Side-chain edits in an antibody Fv against an IrrE N-terminal-like domain-containing protein

The target, an IrrE N-terminal-like domain-containing protein from Carnobacteriaceae, is modelled with this sequence: MSERITELIEGLYNQYGTLDPFALVEHAGIDLHYVPYLDNPMGQYLKLVGTPTILLSDTLEGSPERFFVLSHELHHALEHEDICSYYTLNSLSRSKMEQEANKFAAAMCLNLYIEEQEKLPETTVDLLNEYGVPLQLSEILL

The starting antibody Fv is: VH: QVQLQESGPGLVKPSQTLSLTCSFSGFSLDDLLIGAGWIRQPSGKGLEWLAYIMVVVKKFYNPSLKSRLTISKDTSKNQVSLKITSVTAADTAVYFCARGENFVIDYWGQGTLVTVSS VL: DIQMTQSTSSLSASVGDRVTITCRASQRISNFLAWYQQKPGKAVKLLIYYASNLQSGVPSRFSGSGSGTDYTLTISSLQQEDFATYFCQQFLYLPWTFGQGTKLEIK

A model of the two together, with the target as the first chain:
């Protein structure tokens, strides 16, 4: 599980030369749109007419949370290409996949922090402030 | 009981690649918070950190050496390896493998001497 | 890179003495500091992590203190087995860096 997340992150960096999730979705050909009608969930991955698409709440524009939310949806795009297949899963399987997407997003943001700052986060608040990582997920990593 | 054992060539000729392996026992490299790394000490000199690998953090290297270093992990064998390309006499040192927990290095191997000589 | 300076390279002491070893970082490291003990032919041992936390299995005569840039390892009553070389390490900034070491000798 954790080794899979590390392999995904390393693969993205090796292939695209960046861990910035906004650059990654562009390189992967995933359409990204801010929309006013999302509040819960604040992000959604879907495939419209064969084009993979991520929608983000427009309340995320300019916020640190946009990094965590986009990274979460990027995991779905990498692991769950067909949104219909995702929603036909039972609730236990969906809960496990959401947990994996959260772990991936937190790990992405930690790697991005270390790469950009050339230091470890001193506290869980550092990842919250820079990338919107929920404190509970940062506590698992730190 | 946690144990770390380095294995290396002893003698390497200049311009060749130095390869080191560390075997771990008493814990698993699969743990999210467990990492592994390499540190060296030239004779009569200080310790120099070389590389670190961890499940949730990408591989990272000492910048002064990073073009020549490759760290890799084999979780099925519970091993970590280090390669240093294009070695010179300056690479002669005792090489230690190390384990980290929450980024704290808490266990070291006994070290293996590698000599770079014609 | 963060320079870790142990201003004393060698220190002579007798069994029973209180010994203090210092370490200075070139900038603040927020207690991301570890102390290690090295003896010839033996694996390096972690003594103290996060500046003041005693590692499991390490005798209580060892303690760490300090903050910001200035850190101290103290041995309250030196024992025969404590004659060794002691290193500090910062692990906040990359690359991780070590002090030059302080050799504790019998006298």
């Amino acid at each position: 599980m954790s080794e899979r997340i590390t392999e995904l992150i390393e693969g993205l960096y090796n292939q695209y030369g960046t861990l910035d999730p906004f650059a990654l979705v562009e390189h992967a050909g995933i359409d990204l749109h801010y929309v006013p009608y999302l509040d819960n969930p604040m992000g959604q991955y879907l495939k419209l007419v064969g084009t993979p698409t991520i929608l983000l709440s427009d309340t995320l524009e300019g916020s640190p949370e946009r990094f965590f939310v986009l990274s979460h949806e990027l995991h779905h795009a990498l692991e769950h290409e067909d949104i219909c297949s995702y929603y036909t899963l039972n609730s236990l399987s969906r809960s496990k996949m959401e947990q994996e997407a959260n772990k991936f997003a937190a790990a992405m943001c930690l790697n991005l922090y270390i790469e950009e700052q050339e230091k470890l986060p001193e506290t869980t608040v550092d990842l919250l402030n820079e990338y919107g990582v929920p404190l509970q997920l940062s506590e698992i990593l730190l | 009981q946690v144990q770390l054992q380095e294995s290396g060539p002893g003698l390497v000729k200049p311009s060749q690649t130095l390869s080191l392996t560390c075997s771990f026992s008493g814990f698993s490299l699969d743990d999210l918070l467990i990492g592994a790394g390499w540190i060296r000490q030239p004779s009569g000199k200080g310790l120099e950190w070389l590389a670190y690998i961890m499940v949730v953090v990408k591989k990272f290297y000492n910048p002064s050496l990073k073009s020549r270093l490759t760290i890799s992990k084999d979780t099925s064998k519970n091993q970590v390896s280090l390669k240093i390309t294009s070695v010179t006499a300056a690479d002669t040192a005792v090489y230690f493998c190390a384990r980290g927990e929450n980024f704290v290095i808490d266990y070291w191997g006994q070290g293996t001497l590698v000599t770079v000589s014609s | 890179d963060i320079q870790m300076t142990q201003s004393t390279s060698s220190l002579s002491a007798s069994v029973g003495d209180r010994v203090t070893i210092t370490c200075r970082a070139s900038q603040r490291i927020s207690n991301f500091l570890a102390w290690y003990q090295q003896k010839p032919g033996k694996a390096v041992k972690l003594l103290i992590y996060y500046a003041s936390n005693l590692q499991s299995g390490v005798p209580s005569r060892f303690s760490g203190s300090g903050s910001g840039t200035d850190y101290t390892l103290t041995i309250s009553s030196l024992q025969q087995e404590d004659f060794a070389t002691y290193f500090c390490q910062q692990f906040l900034y990359l690359p991780w860096t070590f002090g030059q070491g302080t050799k504790l000798e019998i006298k």

Heavy- and light-chain residues carry the prefixes H: and L:, target residues have none, and numbering is sequential along each chain. All structures and effects described here are computed predictions, with no binding measurements behind them.

The site includes helical surface from Ser2 to Tyr13, from Ala107 to Ile114 and around Leu141, which faces the heavy chain. The light chain lies along a loop from Glu118 to Glu122. Each variant is compared with the parent sequence, the best design up to that point.

The first variant carries H:Val56→Phe in CDR-H2, where the valine makes a backbone hydrogen bond to Asn111. The edit is predicted to be harmless but no improvement, and it is not kept. The ring reaches Met1, Phe104 and Ala107 while the hydrogen bond disappears, so gain and loss may cancel.

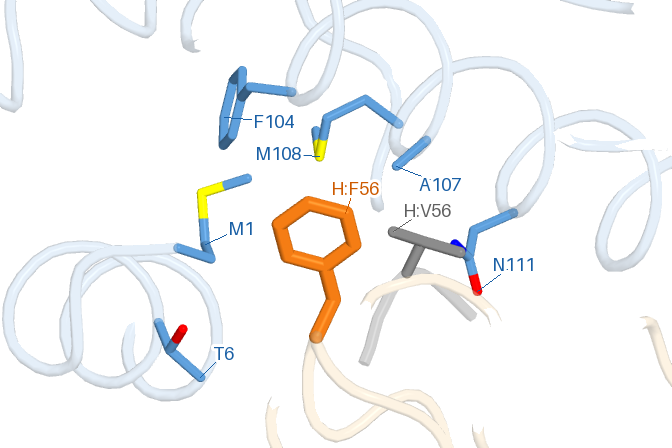
H:Val56→Phe near Met1, Phe104, Ala107 and Asn111, with the old binder overlaid on the new pose (old side chain gray, new orange, target residues blue). The close-ups each come from a single predicted structure, whose polar contacts are dashed; the text counts only contacts that most of the models share.

In CDR-H3, H:Phe103→Trp enlarges a ring that rests on Leu120. This is predicted to stabilize the complex and enters the parent sequence. Tryptophan touches Leu110 and Ile114 as well as Leu120, and hydrogen-bonds to the Leu141 backbone. Its broader ring and NH donor probably suit this hydrophobic patch.

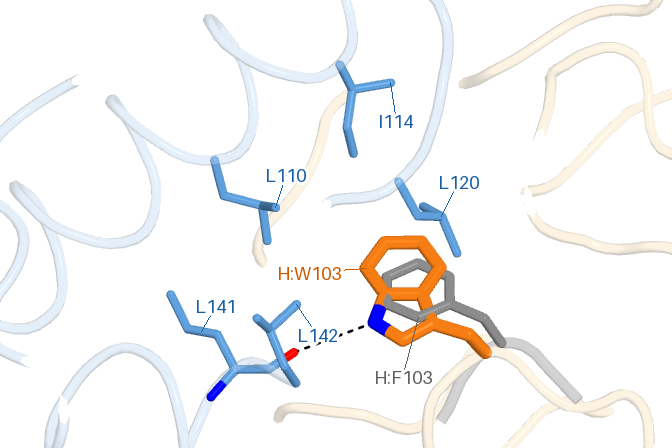
H:Phe103→Trp among Leu110, Ile114, Leu120 and Leu141.

L:Phe32→Tyr adds a hydroxyl to a CDR-L1 ring lying against Leu120 and Glu122. The predicted effect is harmful. Tyrosine gains a hydrogen bond to the Pro121 backbone but leaves Glu122, and H:Leu32 and H:Leu33 lose touch with Leu141. The new bond apparently does not repay the lost packing.

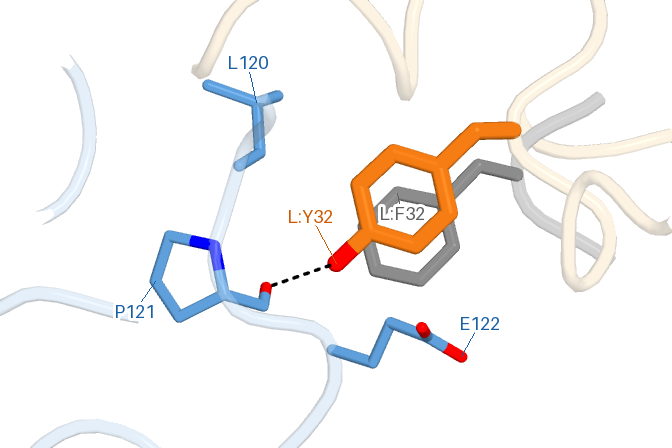
L:Phe32→Tyr beside Leu120, Pro121 and Glu122.

L:Phe32→Pro takes the same aromatic ring away from Leu120 and Glu122. It is predicted to destabilize the complex severely. No reliable pose emerges, so contacts cannot explain the result, though proline may both remove packing surface and distort the loop.

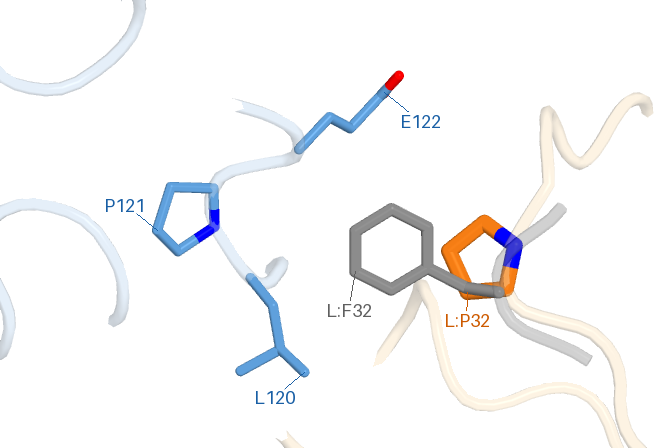
L:Phe32→Pro with Leu120, Pro121 and Glu122.

H:Val56→Phe returns, now alongside H:Trp103, where the valine touches Ala107 and Leu141 and bonds to Asn111. This time the edit is predicted to be helpful, and it is carried forward. Phenylalanine retains those contacts, reaches Ser2 and Ile5, and adds a backbone hydrogen bond to Thr6, while H:Lys59 engages Glu10. The tryptophan may seat the heavy chain so that the ring fits without sacrificing the Asn111 bond.

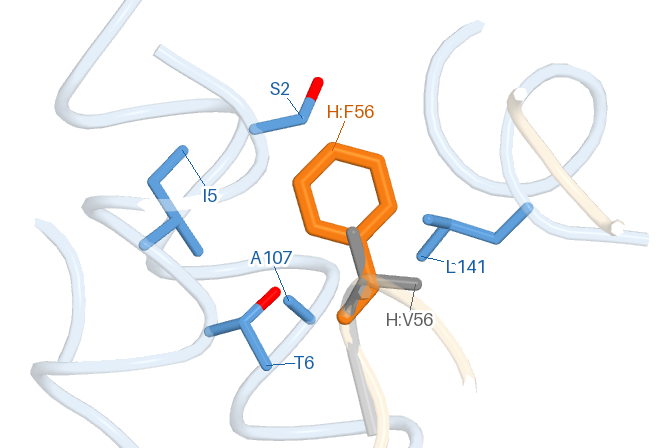
H:Val56→Phe among Ser2, Ile5, Thr6, Ala107 and Leu141.

Next door, H:Val55→Gly removes a side chain that touches Ser2. The model finds this very harmful. Glycine makes a backbone hydrogen bond to Thr6, but despite some new packing nearby, H:Phe56 leaves Ser2 and Ile5, and H:Lys59 loses its bond to Glu10. A more flexible loop may hold these neighbours less well.

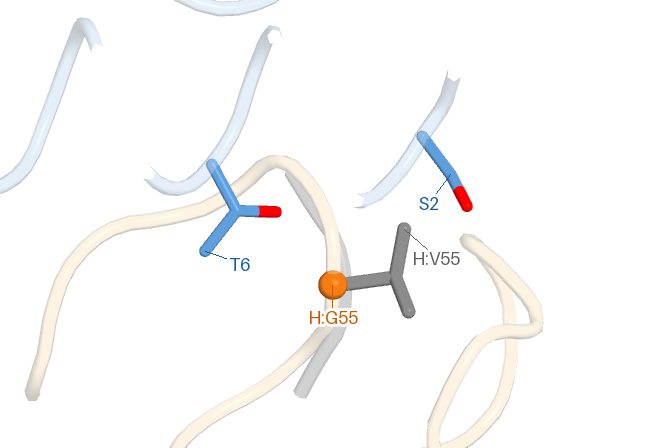
H:Val55→Gly near Ser2 and Thr6.

In CDR-L1, L:Ser30→Phe replaces a serine that sits against Glu122 and hydrogen-bonds to it. Strong destabilization is predicted. The ring still touches Glu122 but cannot donate a hydrogen bond, probably leaving the carboxylate with a poor partner.

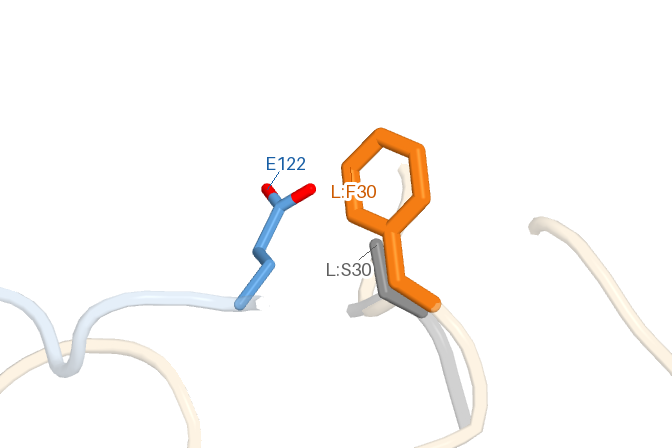
L:Ser30→Phe beside Glu122.

L:Ser30→Arg exchanges the hydroxyl bonded to Glu122 for a positive charge. This is predicted to be very harmful, even though arginine contacts Glu122 and forms a salt bridge with it. The contacts do not explain the loss; the cost of confining a long, flexible side chain is one possibility.

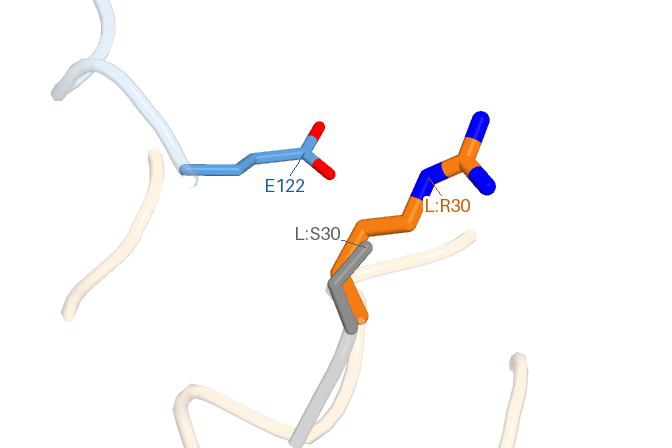
L:Ser30→Arg beside Glu122.

L:Ser30→Asp puts a short acidic residue in place of the same partner of Glu122. The complex is predicted to be greatly destabilized, and its pose is uncertain. Repulsion between carboxylates is a plausible cause. Serine stays, perhaps favored for being both small and a hydrogen-bond donor.

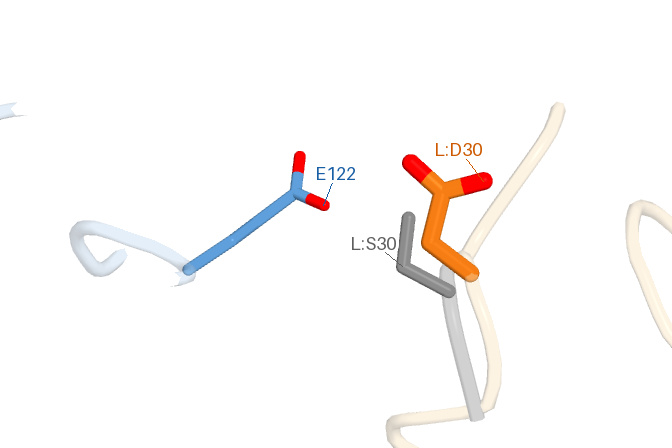
L:Ser30→Asp with Glu122.

H:Val55→Leu lengthens the CDR-H2 side chain that meets Ser2. Predicted to be helpful, it joins the parent sequence. Leucine also touches only Ser2, so no new partner accounts for the gain. It may fill the space better or favor a more suitable loop shape.

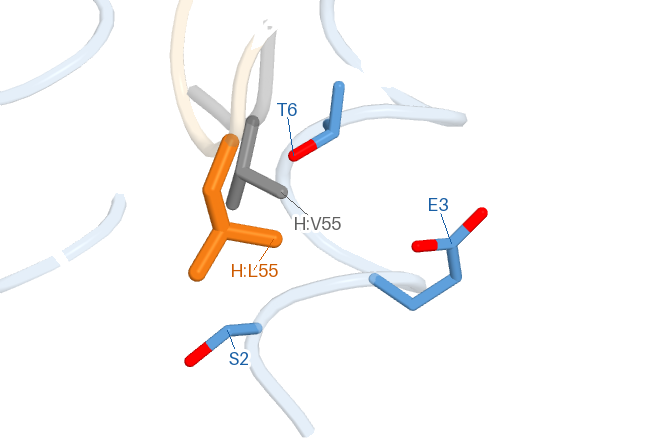
H:Val55→Leu near Ser2, Glu3 and Thr6.

H:Phe60→Gln swaps a ring resting on Ile114 for a polar amide. The prediction is neutral, and the parent sequence is unchanged. Glutamine only grazes Ile114, while H:Leu55 picks up Glu3. The ring's contact may contribute little, or its loss may be offset.

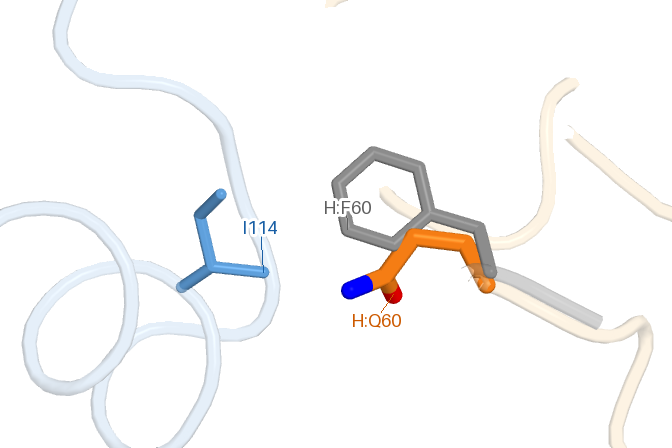
H:Phe60→Gln beside Ile114.

H:Lys58→Leu alters a CDR-H2 residue that lies against Tyr13 and makes a backbone hydrogen bond to Asn111. It is predicted to destabilize the complex. Leucine touches Asn111 but keeps neither original interaction, and packing rearranges elsewhere, with H:Leu33 leaving Leu142 and H:Leu55 leaving Ser2. Lysine's long, unbranched chain may help position the loop.

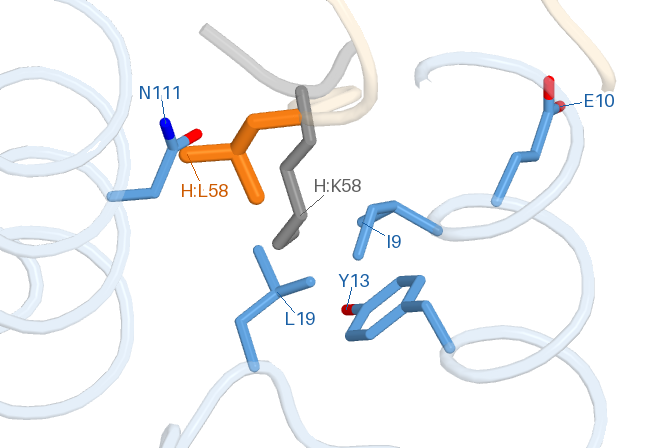
H:Lys58→Leu near Tyr13, Leu19 and Asn111.

H:Lys58→Asn places a short amide where lysine spans Tyr13 and Asn111. The predicted harm is large. Asparagine touches and hydrogen-bonds to Asn111, but the Tyr13 contact is gone, and H:Leu33 and H:Leu55 lose the same partners as before. Bonding to Asn111 seems no substitute for lysine's reach.

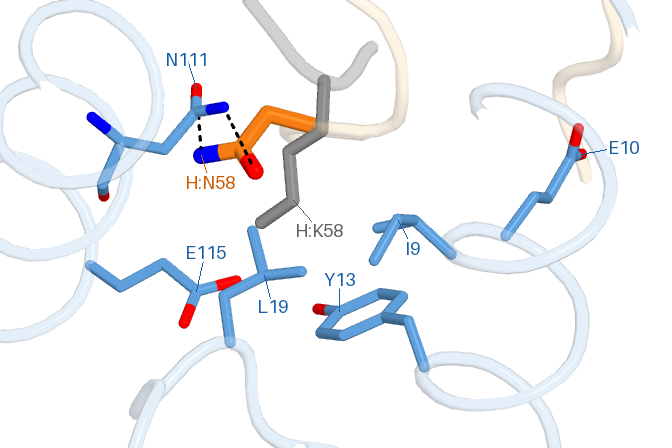
H:Lys58→Asn near Tyr13, Asn111 and Glu115.

H:Leu55→Asn makes the side chain against Ser2 polar with little change in size. This is predicted to destabilize the complex strongly. The Ser2 contact survives, but H:Lys59 loses its bond to Glu10 and H:Leu33 parts from Leu142. Together with the glycine variant, this suggests that nonpolar bulk here supports the surrounding interface.

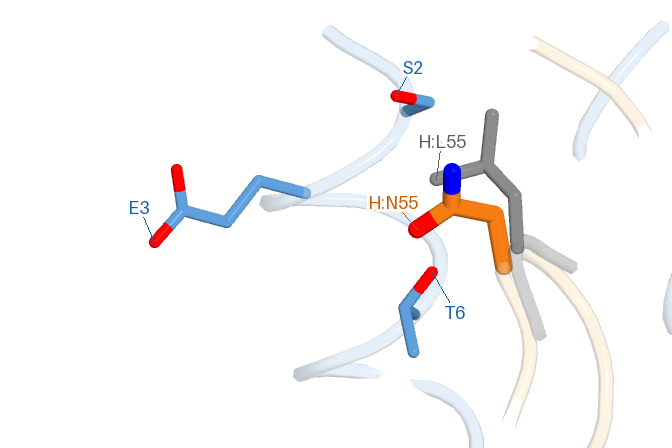
H:Leu55→Asn near Ser2, Glu3 and Thr6.

H:Trp103→Phe restores the starting residue where tryptophan now rests on Leu120 alone. The reversal is predicted to be harmful. Phenylalanine touches Leu120 too, so the contacts offer no explanation, but the result agrees with the earlier preference for the larger ring.

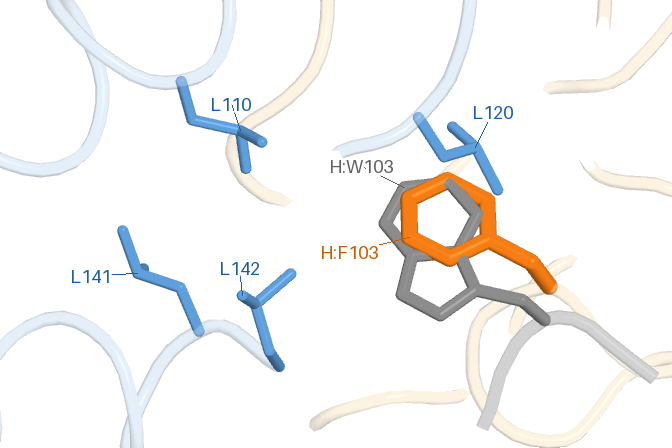
H:Trp103→Phe among Leu110, Leu120, Leu141 and Leu142.

H:Lys58→Ser shortens the residue that meets Tyr13 and Asn111. The model predicts a less stable complex. Serine hydrogen-bonds to Asn111 but misses Tyr13, and the binder shifts, gaining some contacts while again losing those of H:Leu33 with Leu142 and H:Leu55 with Ser2. Every replacement tried here gives up both length and positive charge, so either could matter.

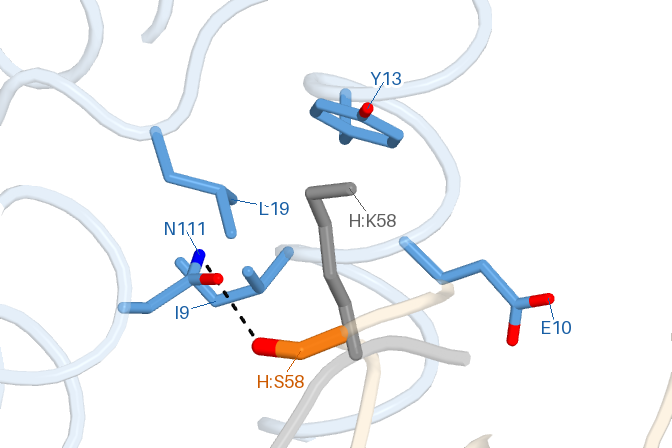
H:Lys58→Ser near Glu10, Tyr13 and Asn111.

In CDR-L3, L:Leu92→Tyr changes a residue that contacts Lys119 and Leu120 and pairs backbone to backbone with Leu120. The edit is predicted to be very harmful. Tyrosine keeps the backbone bond, hydrogen-bonds to Lys119 and reaches Glu122, but no longer nestles against Leu120, and framework residue H:Lys73 loses its salt bridge to Glu3. The added polar contacts probably cannot replace the fit of leucine against leucine.

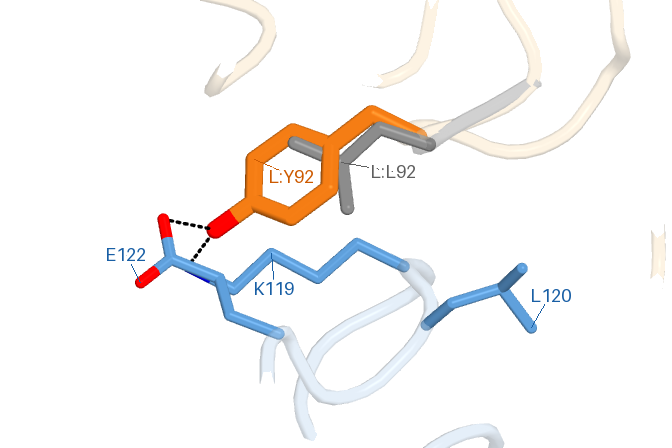
L:Leu92→Tyr beside Lys119, Leu120 and Glu122.

The best design of the series carries H:Val55→Leu, H:Val56→Phe and H:Phe103→Trp. Its interface is modelled with confidence, and the edits together are predicted to stabilize the complex greatly relative to the start. Its sequence is: VH: QVQLQESGPGLVKPSQTLSLTCSFSGFSLDDLLIGAGWIRQPSGKGLEWLAYIMLFVKKFYNPSLKSRLTISKDTSKNQVSLKITSVTAADTAVYFCARGENWVIDYWGQGTLVTVSS VL: DIQMTQSTSSLSASVGDRVTITCRASQRISNFLAWYQQKPGKAVKLLIYYASNLQSGVPSRFSGSGSGTDYTLTISSLQQEDFATYFCQQFLYLPWTFGQGTKLEIK

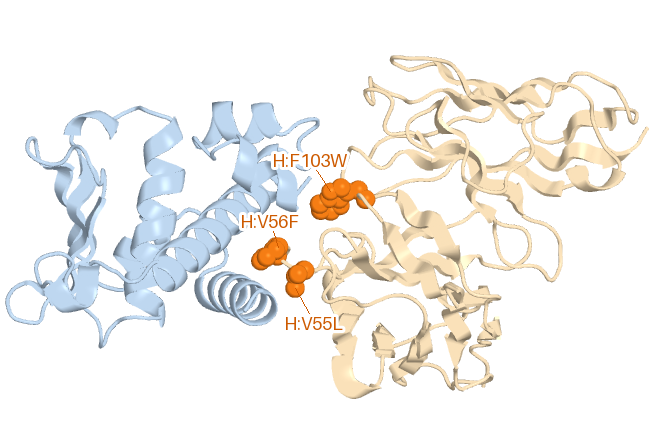
The whole final complex, with the target pale blue, the binder pale orange and side chains that differ from the start as orange spheres.

Against this target, the predictions favor large hydrophobic side chains on the heavy chain: tryptophan at H:103 against Leu120, leucine at H:55 beside Ser2 and, once the tryptophan is present, phenylalanine at H:56 among Ile5, Ala107 and Leu141. They also favor lysine at H:58, spanning Tyr13 and Asn111, whereas H:60 tolerates glutamine. Along the target's loop, they prefer a small hydrogen-bond donor at L:30, phenylalanine at L:32 and leucine at L:92.

The predictions argue against glycine or a polar amide at H:55, shorter uncharged residues at H:58, bulk or charge at L:30, proline or tyrosine at L:32, and tyrosine at L:92. In these models, a new hydrogen bond or salt bridge is generally a poor trade when it displaces an existing well-fitted contact.